# A minibinder against a Xanthocytophaga zinc ribbon protein

The site on this TFIIB-type zinc ribbon-containing protein from Xanthocytophaga mixes greasy side chains with basic ones, much of it on loops. A binder has to cover the nonpolar surface while leaving charges and backbone groups with water or a partner. All structures and binding effects here were computed, and none was measured.

Target sequence: MISGKRYHTGFISVYDFINHIYIQCPKCSNRAEVISDANDRVHTRMTCVHCGMNQQWLTNEEPKAILVGKPVDCYFRYPVWLQCVAGKEILFAYNYEHLIFLEQFITARLRERSKDQYGWRNSSLQSRLPAWMLSAKNRIQVLKAIEKLKKKYYLAKSG

Starting minibinder: MEEEEYKKALETYERLLDEFEKNGEKLSKKKLKEMKRAAIIIREYDEKHGLFYMPYKFVIFIFPN

Modelled complex:
């Protein structure tokens, strides 16, 4: 039974995507993972299956606020695996689901994915992504960058 | 009124977020509380109105004030 979340239909937050972040391992440069729990982020852990590196995120003087939105993981600050240059900017995604969400958001005029009786307003949410990512003149370049990252994801998955 | 508070919270949040990033992820305790309050207003409004909440850059507050 899923208590308290019965009607979270169509609401998506980048908070959902930082629970599993693919990174470049600082020891061996292969793909590694940062795993956290939204209810217990102080026990976030990094693991690399290629070289065996394992690291717990420790905060003993407790940062009260952590910035999210850079092409590094928000815990250890290692480079996000899925990143590449898109013009003068860096396009990145924490994981594959995040990458697909960005693609869908950018390519489709968002229709309400699911709604309660009040619906949802597509245009007001688009203003929260950087303007360069939403610009019509940059759309092809952004979509090409997304395709490049999809390929990077699949190559690492097979390796 | 509710929408006005939301717009004000957005402006406050965006300003403090820029300052937070530029200051090496540091703000005074007063400004951190202000930013957290704005974030709560924004999230509550978005959830109530079924808005698509997708900020590209944001702050996680780990220890309650």
């Amino acid at each position: 039974m899923i208590s308290g979340k019965r009607y979270h239909t169509g609401f998506i937050s980048v908070y959902d995507f930082i629970n599993h972040i693919y990174i470049q391992c600082p020891k061996c440069s292969n793909r590694a993972e940062v795993i956290s729990d939204a209810n217990d982020r102080v026990h976030t852990r990094m693991t690399c299956v290629h070289c065996g590196m394992n690291q717990q995120w420790l905060t003993n003087e407790e940062p009260k606020a952590i910035l999210v939105g850079k092409p590094v993981d928000c815990y250890f600050r290692y480079p996000v695996w899925l990143q590449c240059v898109a013009g003068k900017e860096i396009l990145f995604a924490y994981n594959y689901e995040h990458l697909i969400f960005l693609e869908q958001f950018i390519t489709a005029r968002l229709r309400e994915r699911s709604k309660d009786q009040y619906g949802w307003r597509n245009s007001s949410l688009q203003s929260r992504l950087p303007a360069w990512m939403l610009s019509a003149k940059n759309r092809i370049q952004v979509l090409k960058a997304i395709e490049k990252l999809k390929k990077k994801y699949y190559l690492a998955k097979s390796g | 009124m509710e929408e006005e508070e939301y717009k004000k919270a957005l402006e406050t949040y965006e300003r403090l977020l820029d300052e937070f990033e530029k200051n090496g992820e540091k703000l005074s305790k007063k400004k951190l509380k202000e930013m957290k309050r704005a974030a709560i207003i924004i999230r509550e409004y978005d959830e109530k109105h079924g808005l698509f909440y997708m900020p590209y850059k944001f702050v996680i507050f780990i220890f309650p004030n």

The binder began with two helices followed by two strands. Mutated residues are always the binder's, and the partners they touch are the target's.

## The second helix and the strands

The first candidate put valine in place of Glu47, which lay against the target's Phe11, and methionine in place of Tyr56, which rested on Phe92, Leu129, Pro130 and Met133. The predicted effect on affinity was severely detrimental. No reliable complex emerged, perhaps because a flexible chain covered that hydrophobic patch less well than a ring.

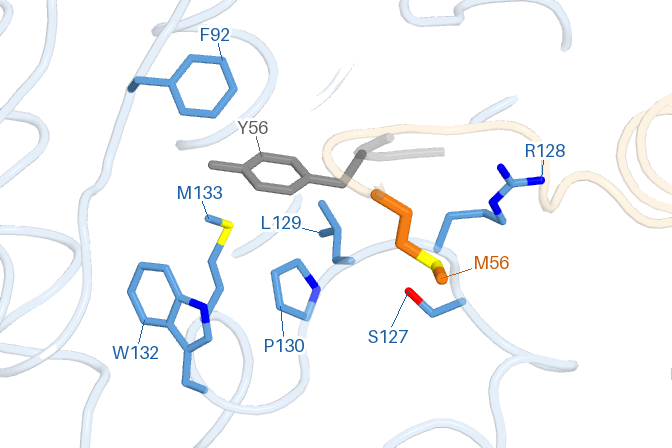
Methionine in place of Tyr56 near Phe92, Leu129 and Met133, with the old side chain gray, the new one orange and target residues blue. Throughout, dashed lines are the polar contacts of just the one model drawn; only those that persist from model to model count as bonds in the text.

Next came leucine in place of Asp46, which formed a salt bridge with Arg128, and phenylalanine in place of Ile60, which touched Ile18, Arg41 and Val68. Grafting these onto the starting design loosened its modelled grip. The salt bridge disappeared, and Phe60 met Tyr15, Arg41 and Ile66 in a shifted pose. Either mutation could have been responsible.

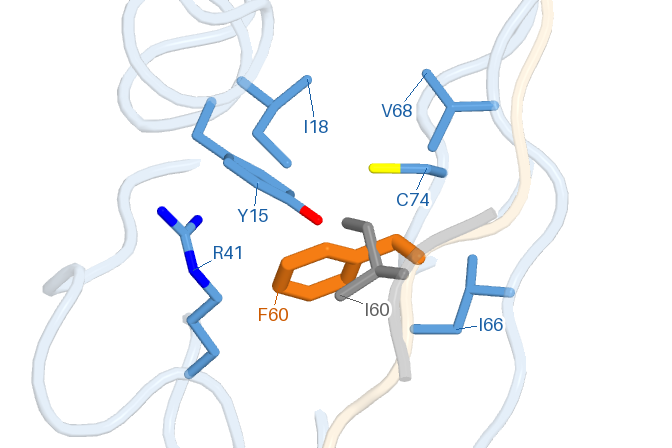
Phenylalanine in place of Ile60, with the target's Tyr15, Ile18, Arg41 and Val68.

Another candidate had arginine in place of Asp46, the partner of Arg128, and phenylalanine in place of Ile62, which leaned on Trp57 and Ile66. For this pair, predicted binding was higher, and it became the best design so far. Phe62 added packing against Arg41 and Lys64 as the pose shifted. That broader coverage may have outweighed the like charges of Arg46 and the target's Arg128.

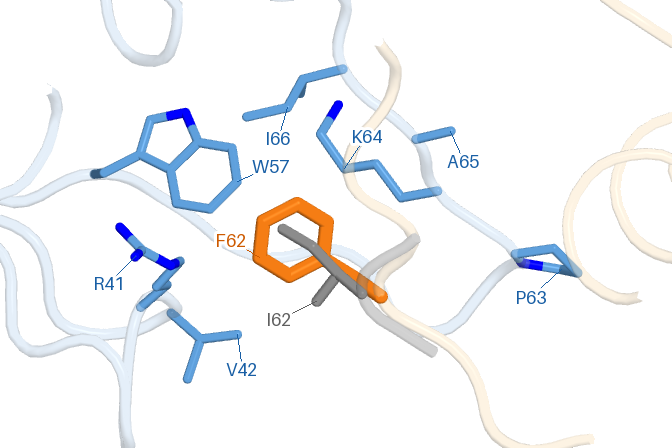
Phenylalanine in place of Ile62 among the target's Arg41, Trp57, Lys64 and Ile66.

With both carried forward, lysine went in place of Glu47, now only grazing Phe11, and leucine in place of Phe61, which brushed Lys64 and Ala65. The expected effect on affinity was strongly detrimental. The binder moved, Lys47 found no lasting partner, and Leu61 made a backbone hydrogen bond to Tyr7. Such light original contacts hardly explained the loss.

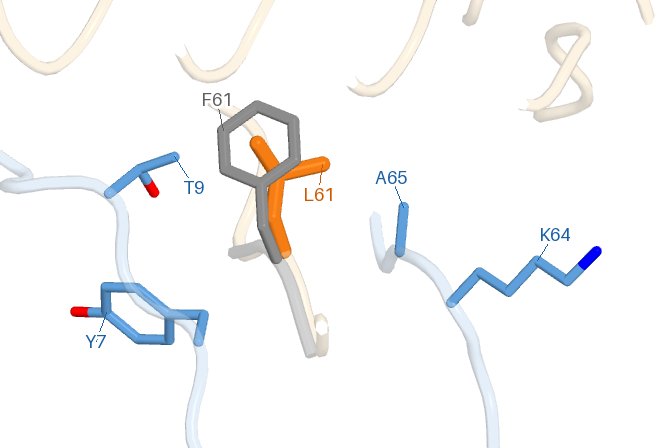
Leucine in place of Phe61 near the target's Tyr7, Lys64 and Ala65, with the old binder laid onto the new pose.

## The first strand and its neighbours

The next candidate placed tryptophan in place of Glu25, tyrosine in place of Phe52 and alanine in place of Met54. Glu25 had paired with the target's Arg77, Phe52 touched Ile12 and Leu125, and Met54 lay against Ile12, Ser13, Val14 and Phe101. Together they greatly loosened the predicted grip. No dependable pose remained, plausibly because a salt bridge and much nonpolar bulk went at once.

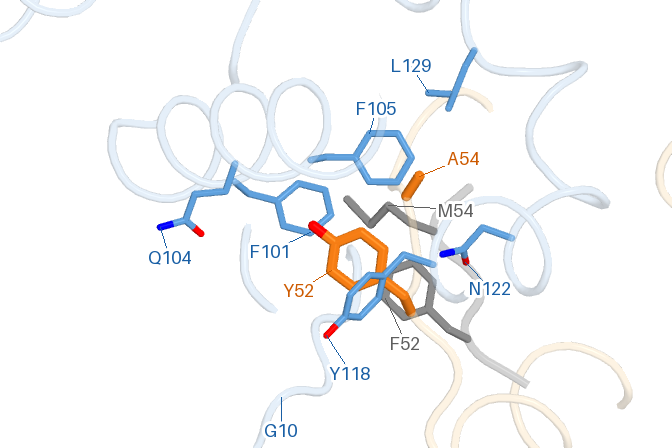
Alanine in place of Met54 and tyrosine in place of Phe52, with the target's Phe101, Phe105 and Leu129.

Then came methionine in place of Phe52, beside Ile12 and Leu125, and isoleucine in place of Tyr53, beside Phe11 and Arg128. Computed binding was about steady, and neither was kept. Met52 had no persistent contact and Ile53 only skimmed Phe11, suggesting that these rings contributed little at this stage.

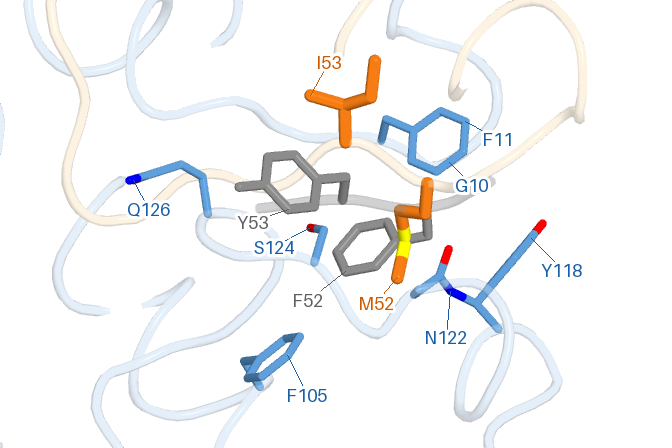
Methionine in place of Phe52 and isoleucine in place of Tyr53, with the target's Phe11, Phe105 and Gln126.

Phenylalanine in place of Leu51, tyrosine in place of Met54 and histidine in place of Pro55 followed. Leu51 had grazed Gln126, Met54 touched the Ile12 to Val14 stretch and Phe101, and Pro55 brushed Val14. The predicted effect on affinity was beneficial, and all three entered the best design so far.

Phe51 had no stable partner. Tyr54 settled among Tyr15, Phe17, Phe101, Leu102 and Leu129, hydrogen-bonded to His98, and paired its backbone with Gln126 and Arg128. His55 packed on Ile12 and hydrogen-bonded to Ser13, while the binder's Tyr13, Ile42 and Arg46 also engaged Ile12. Tyrosine probably suited a greasy pocket with a polar edge, and removing proline freed a backbone NH, though neither mutation was tested alone.

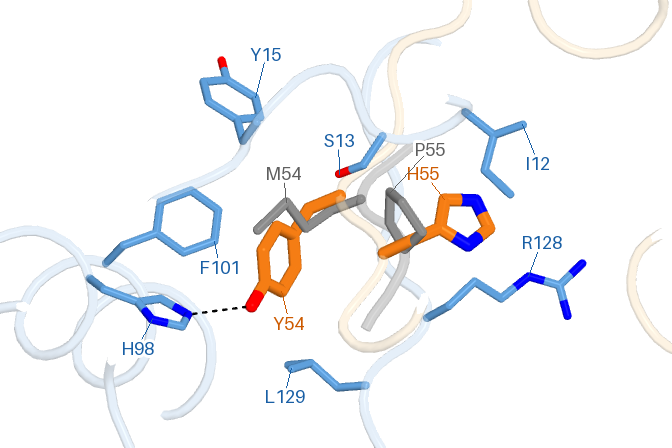
Tyrosine in place of Met54 and histidine in place of Pro55, with the target's Ile12, Ser13, His98 and Phe101.

On that background came alanine in place of Gly50, which skimmed Ser123, phenylalanine in place of Tyr53, which hydrogen-bonded to Gln126, and aspartate in place of Phe62, which covered Trp57 and Ile66. Grafting them sharply weakened the modelled grip. No trustworthy complex formed. A carboxylate against nonpolar surface was one likely cost, and the missing hydroxyl another.

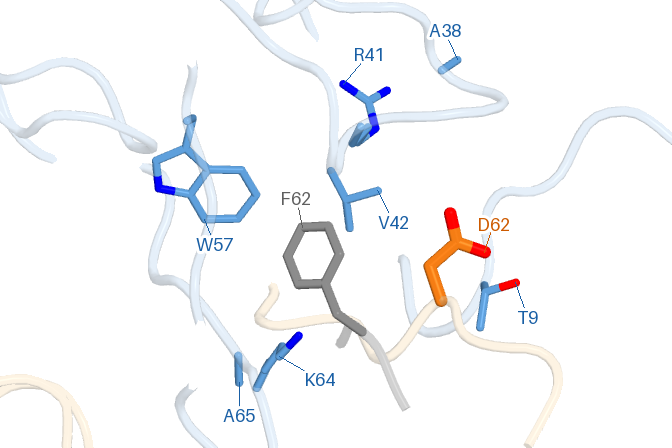
Aspartate in place of Phe62 near the target's Arg41, Trp57 and Lys64, with the variant laid onto the earlier design's pose.

Another candidate used phenylalanine in place of Leu10, isoleucine in place of Leu32 and tyrosine in place of Phe52. The leucines had lightly touched Arg128 and Ala65, respectively, while Phe52 packed on Val14 and paired its backbone with Gln126. For this trio, predicted binding was much lower. Phe10 met Arg128, Ile32 had no steady partner, and Tyr52 moved to Thr9, Gly10 and Phe11. The helices lost their packing on Ile12, possibly because their own mutations repositioned them.

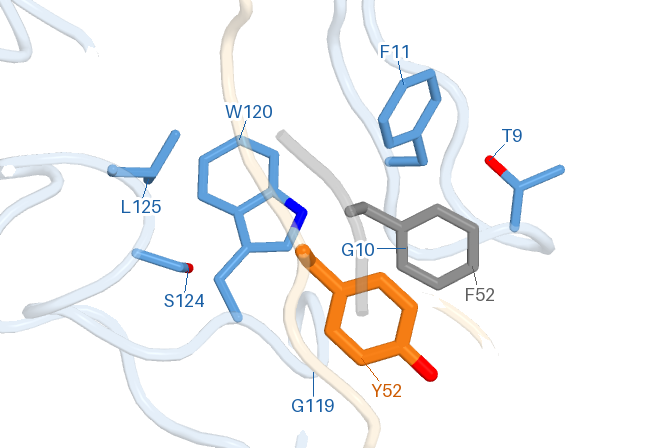
Tyrosine in place of Phe52, with the target's Thr9, Gly10 and Phe11.

Aspartate then went in place of Phe52, next to Val14 and Gln126, with proline in place of His55, the partner of Ile12 and Ser13. The computed effect on affinity was detrimental. Both new residues made only glancing contacts, and the bonds to Gln126 and Ser13 vanished. Proline's inability to donate a backbone hydrogen bond may have contributed.

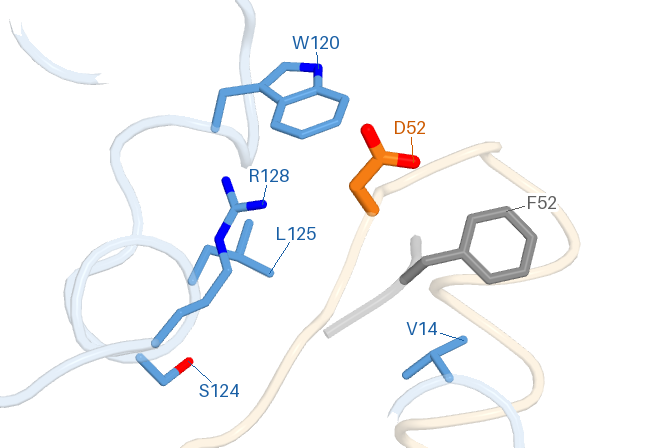
Aspartate in place of Phe52, with the target's Val14, Leu125 and Arg128.

The following candidate had tyrosine in place of Phe52, against Val14, and methionine in place of Phe62, against Arg41, Trp57, Lys64 and Ile66. These left the predicted grip essentially unchanged and were not adopted. Both preserved the old contacts, and Met62 also reached Ala65. Tyrosine at 52 could therefore be tolerated, casting suspicion on its companions in the earlier losses.

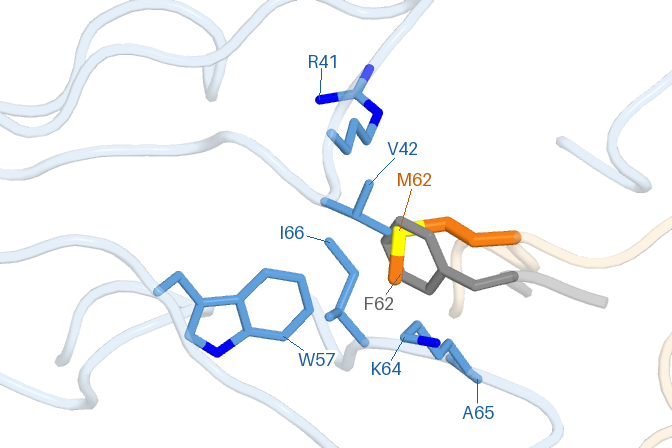
Methionine in place of Phe62 among the target's Arg41, Trp57, Ala65 and Ile66.

## The turn and both strands

Next were tyrosine in place of Lys29, glutamine in place of Tyr56 and methionine in place of Phe58. Lys29 had touched Pro63, Tyr56 covered the patch around Phe92 and Met133, and Phe58 met Phe11, Ser13, Asp16 and Val68. Expected binding was far lower. Tyr29 moved to Lys64, Met58 turned to Val14 and Tyr15, and Gln56 retained only Leu129. Shedding both rings probably left hydrophobic surface poorly covered.

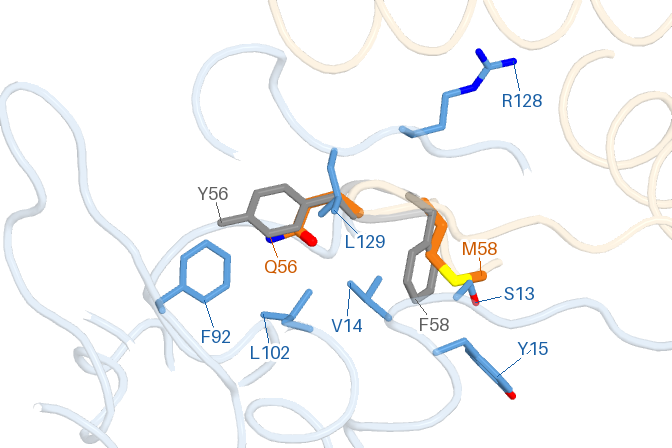
Glutamine in place of Tyr56 and methionine in place of Phe58, with the target's Val14, Tyr15, Phe92 and Leu129.

Another candidate set tryptophan in place of Glu21, valine in place of Tyr54 and tryptophan in place of Val59. Glu21 and Val59 had bordered Leu67, and Tyr54 filled the pocket by His98. The predicted effect on affinity was heavily detrimental. No credible pose emerged. Valine, like alanine before it, was probably too short for the pocket, though the tryptophans could also have crowded the interface.

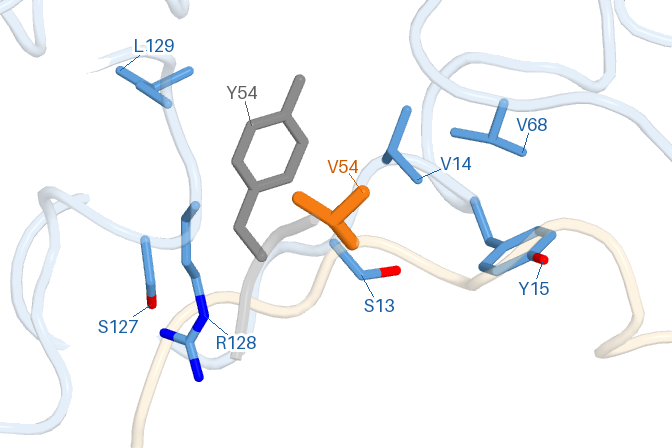
Valine in place of Tyr54, with the target's Tyr15, Ser127 and Leu129.

Then came leucine in place of Phe52, which lay on Val14, and tyrosine in place of His55, which fitted against Ile12, Ser13 and Arg128. Adding them drastically loosened the modelled grip. The complex could not be placed with confidence. The larger ring may not have fitted at 55, but leucine's share was unresolved.

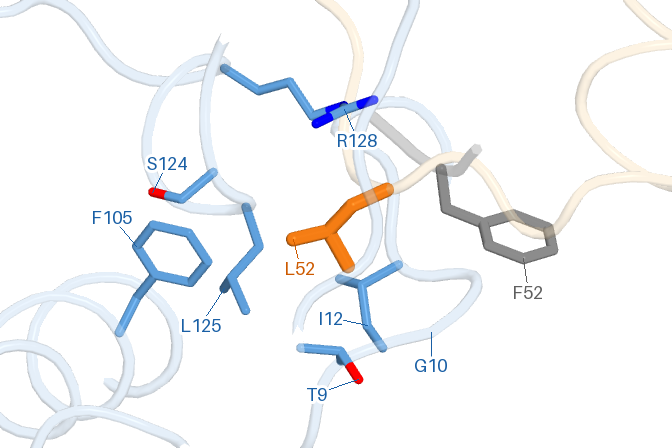
Leucine in place of Phe52, with the target's Ile12, Phe105 and Leu125.

Tyrosine in place of Arg43, which grazed His8, Gly10 and Phe11, accompanied tryptophan in place of Phe58, which lay between Phe11 and Val68. For this pair, predicted binding was much lower. Tyr43 reached Ile2 and Phe11, while Trp58 kept its backbone bond to Val68 but packed only on Phe11. The added bulk may have displaced the helices, which lost Ile12.

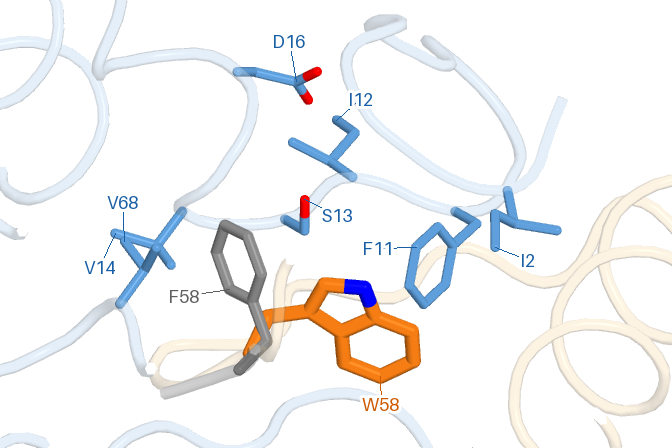
Tryptophan in place of Phe58, with the target's Phe11, Ser13, Asp16 and Val68.

A further candidate carried methionine in place of Phe58, leucine in place of Ile60 and tyrosine in place of Phe62. The original residues ran along the target's Lys64 to Val68 stretch, with Phe62 also on Trp57. The computed effect on affinity was strongly detrimental. Backbone pairing survived, but Met58 and Leu60 turned toward Tyr15, Tyr62 left Trp57, and the helices again lost Ile12. Side-chain shape apparently mattered even with the strand paired.

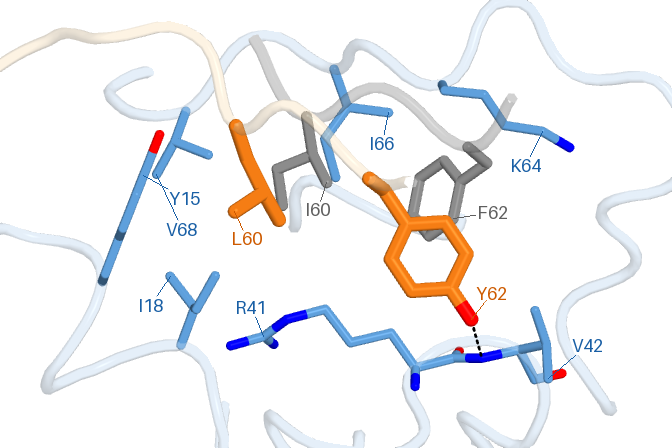
Leucine in place of Ile60 and tyrosine in place of Phe62, with the target's Tyr15, Arg41, Lys64 and Ile66.

## The whole interface

The best design overall carried Arg46, Phe51, Tyr54, His55 and Phe62. It was predicted to bind far better than the start, with a confidently modelled interface.

Final sequence: MEEEEYKKALETYERLLDEFEKNGEKLSKKKLKEMKRAAIIIREYREKHGFFYYHYKFVIFFFPN

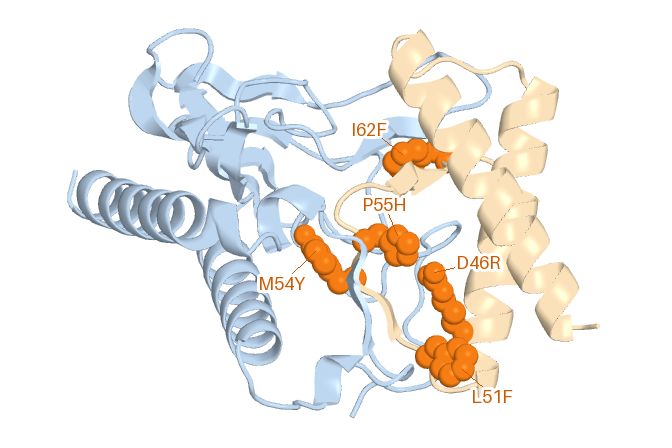
The final complex, with the target pale blue, the binder pale orange and side chains that differ from the start as orange spheres.

The predictions favored a binder whose strands paired with the target's backbone at Val14, Gln126 and Arg128, and at Lys64, Ile66 and Val68. On that frame they favored tyrosine at 54 for the pocket by His98 and Phe101, histidine at 55 beside Ser13, and tyrosine at 56 over Phe92 and Met133. The second strand did best with phenylalanine at 58, isoleucine at 60, and phenylalanine or methionine at 62 against Trp57. Around these, the binder's Tyr13 and Ile42 covered Ile12, while its Glu14 and Glu25 paired with Arg128 and Arg77.

Because mutations came in groups, the cautions remained inferences. The predictions argued against small residues at 54, proline or tyrosine at 55, loss of the ring at 56, resizing 58, aspartate at 52 or 62, and changes that pulled the helices off the target's Ile12.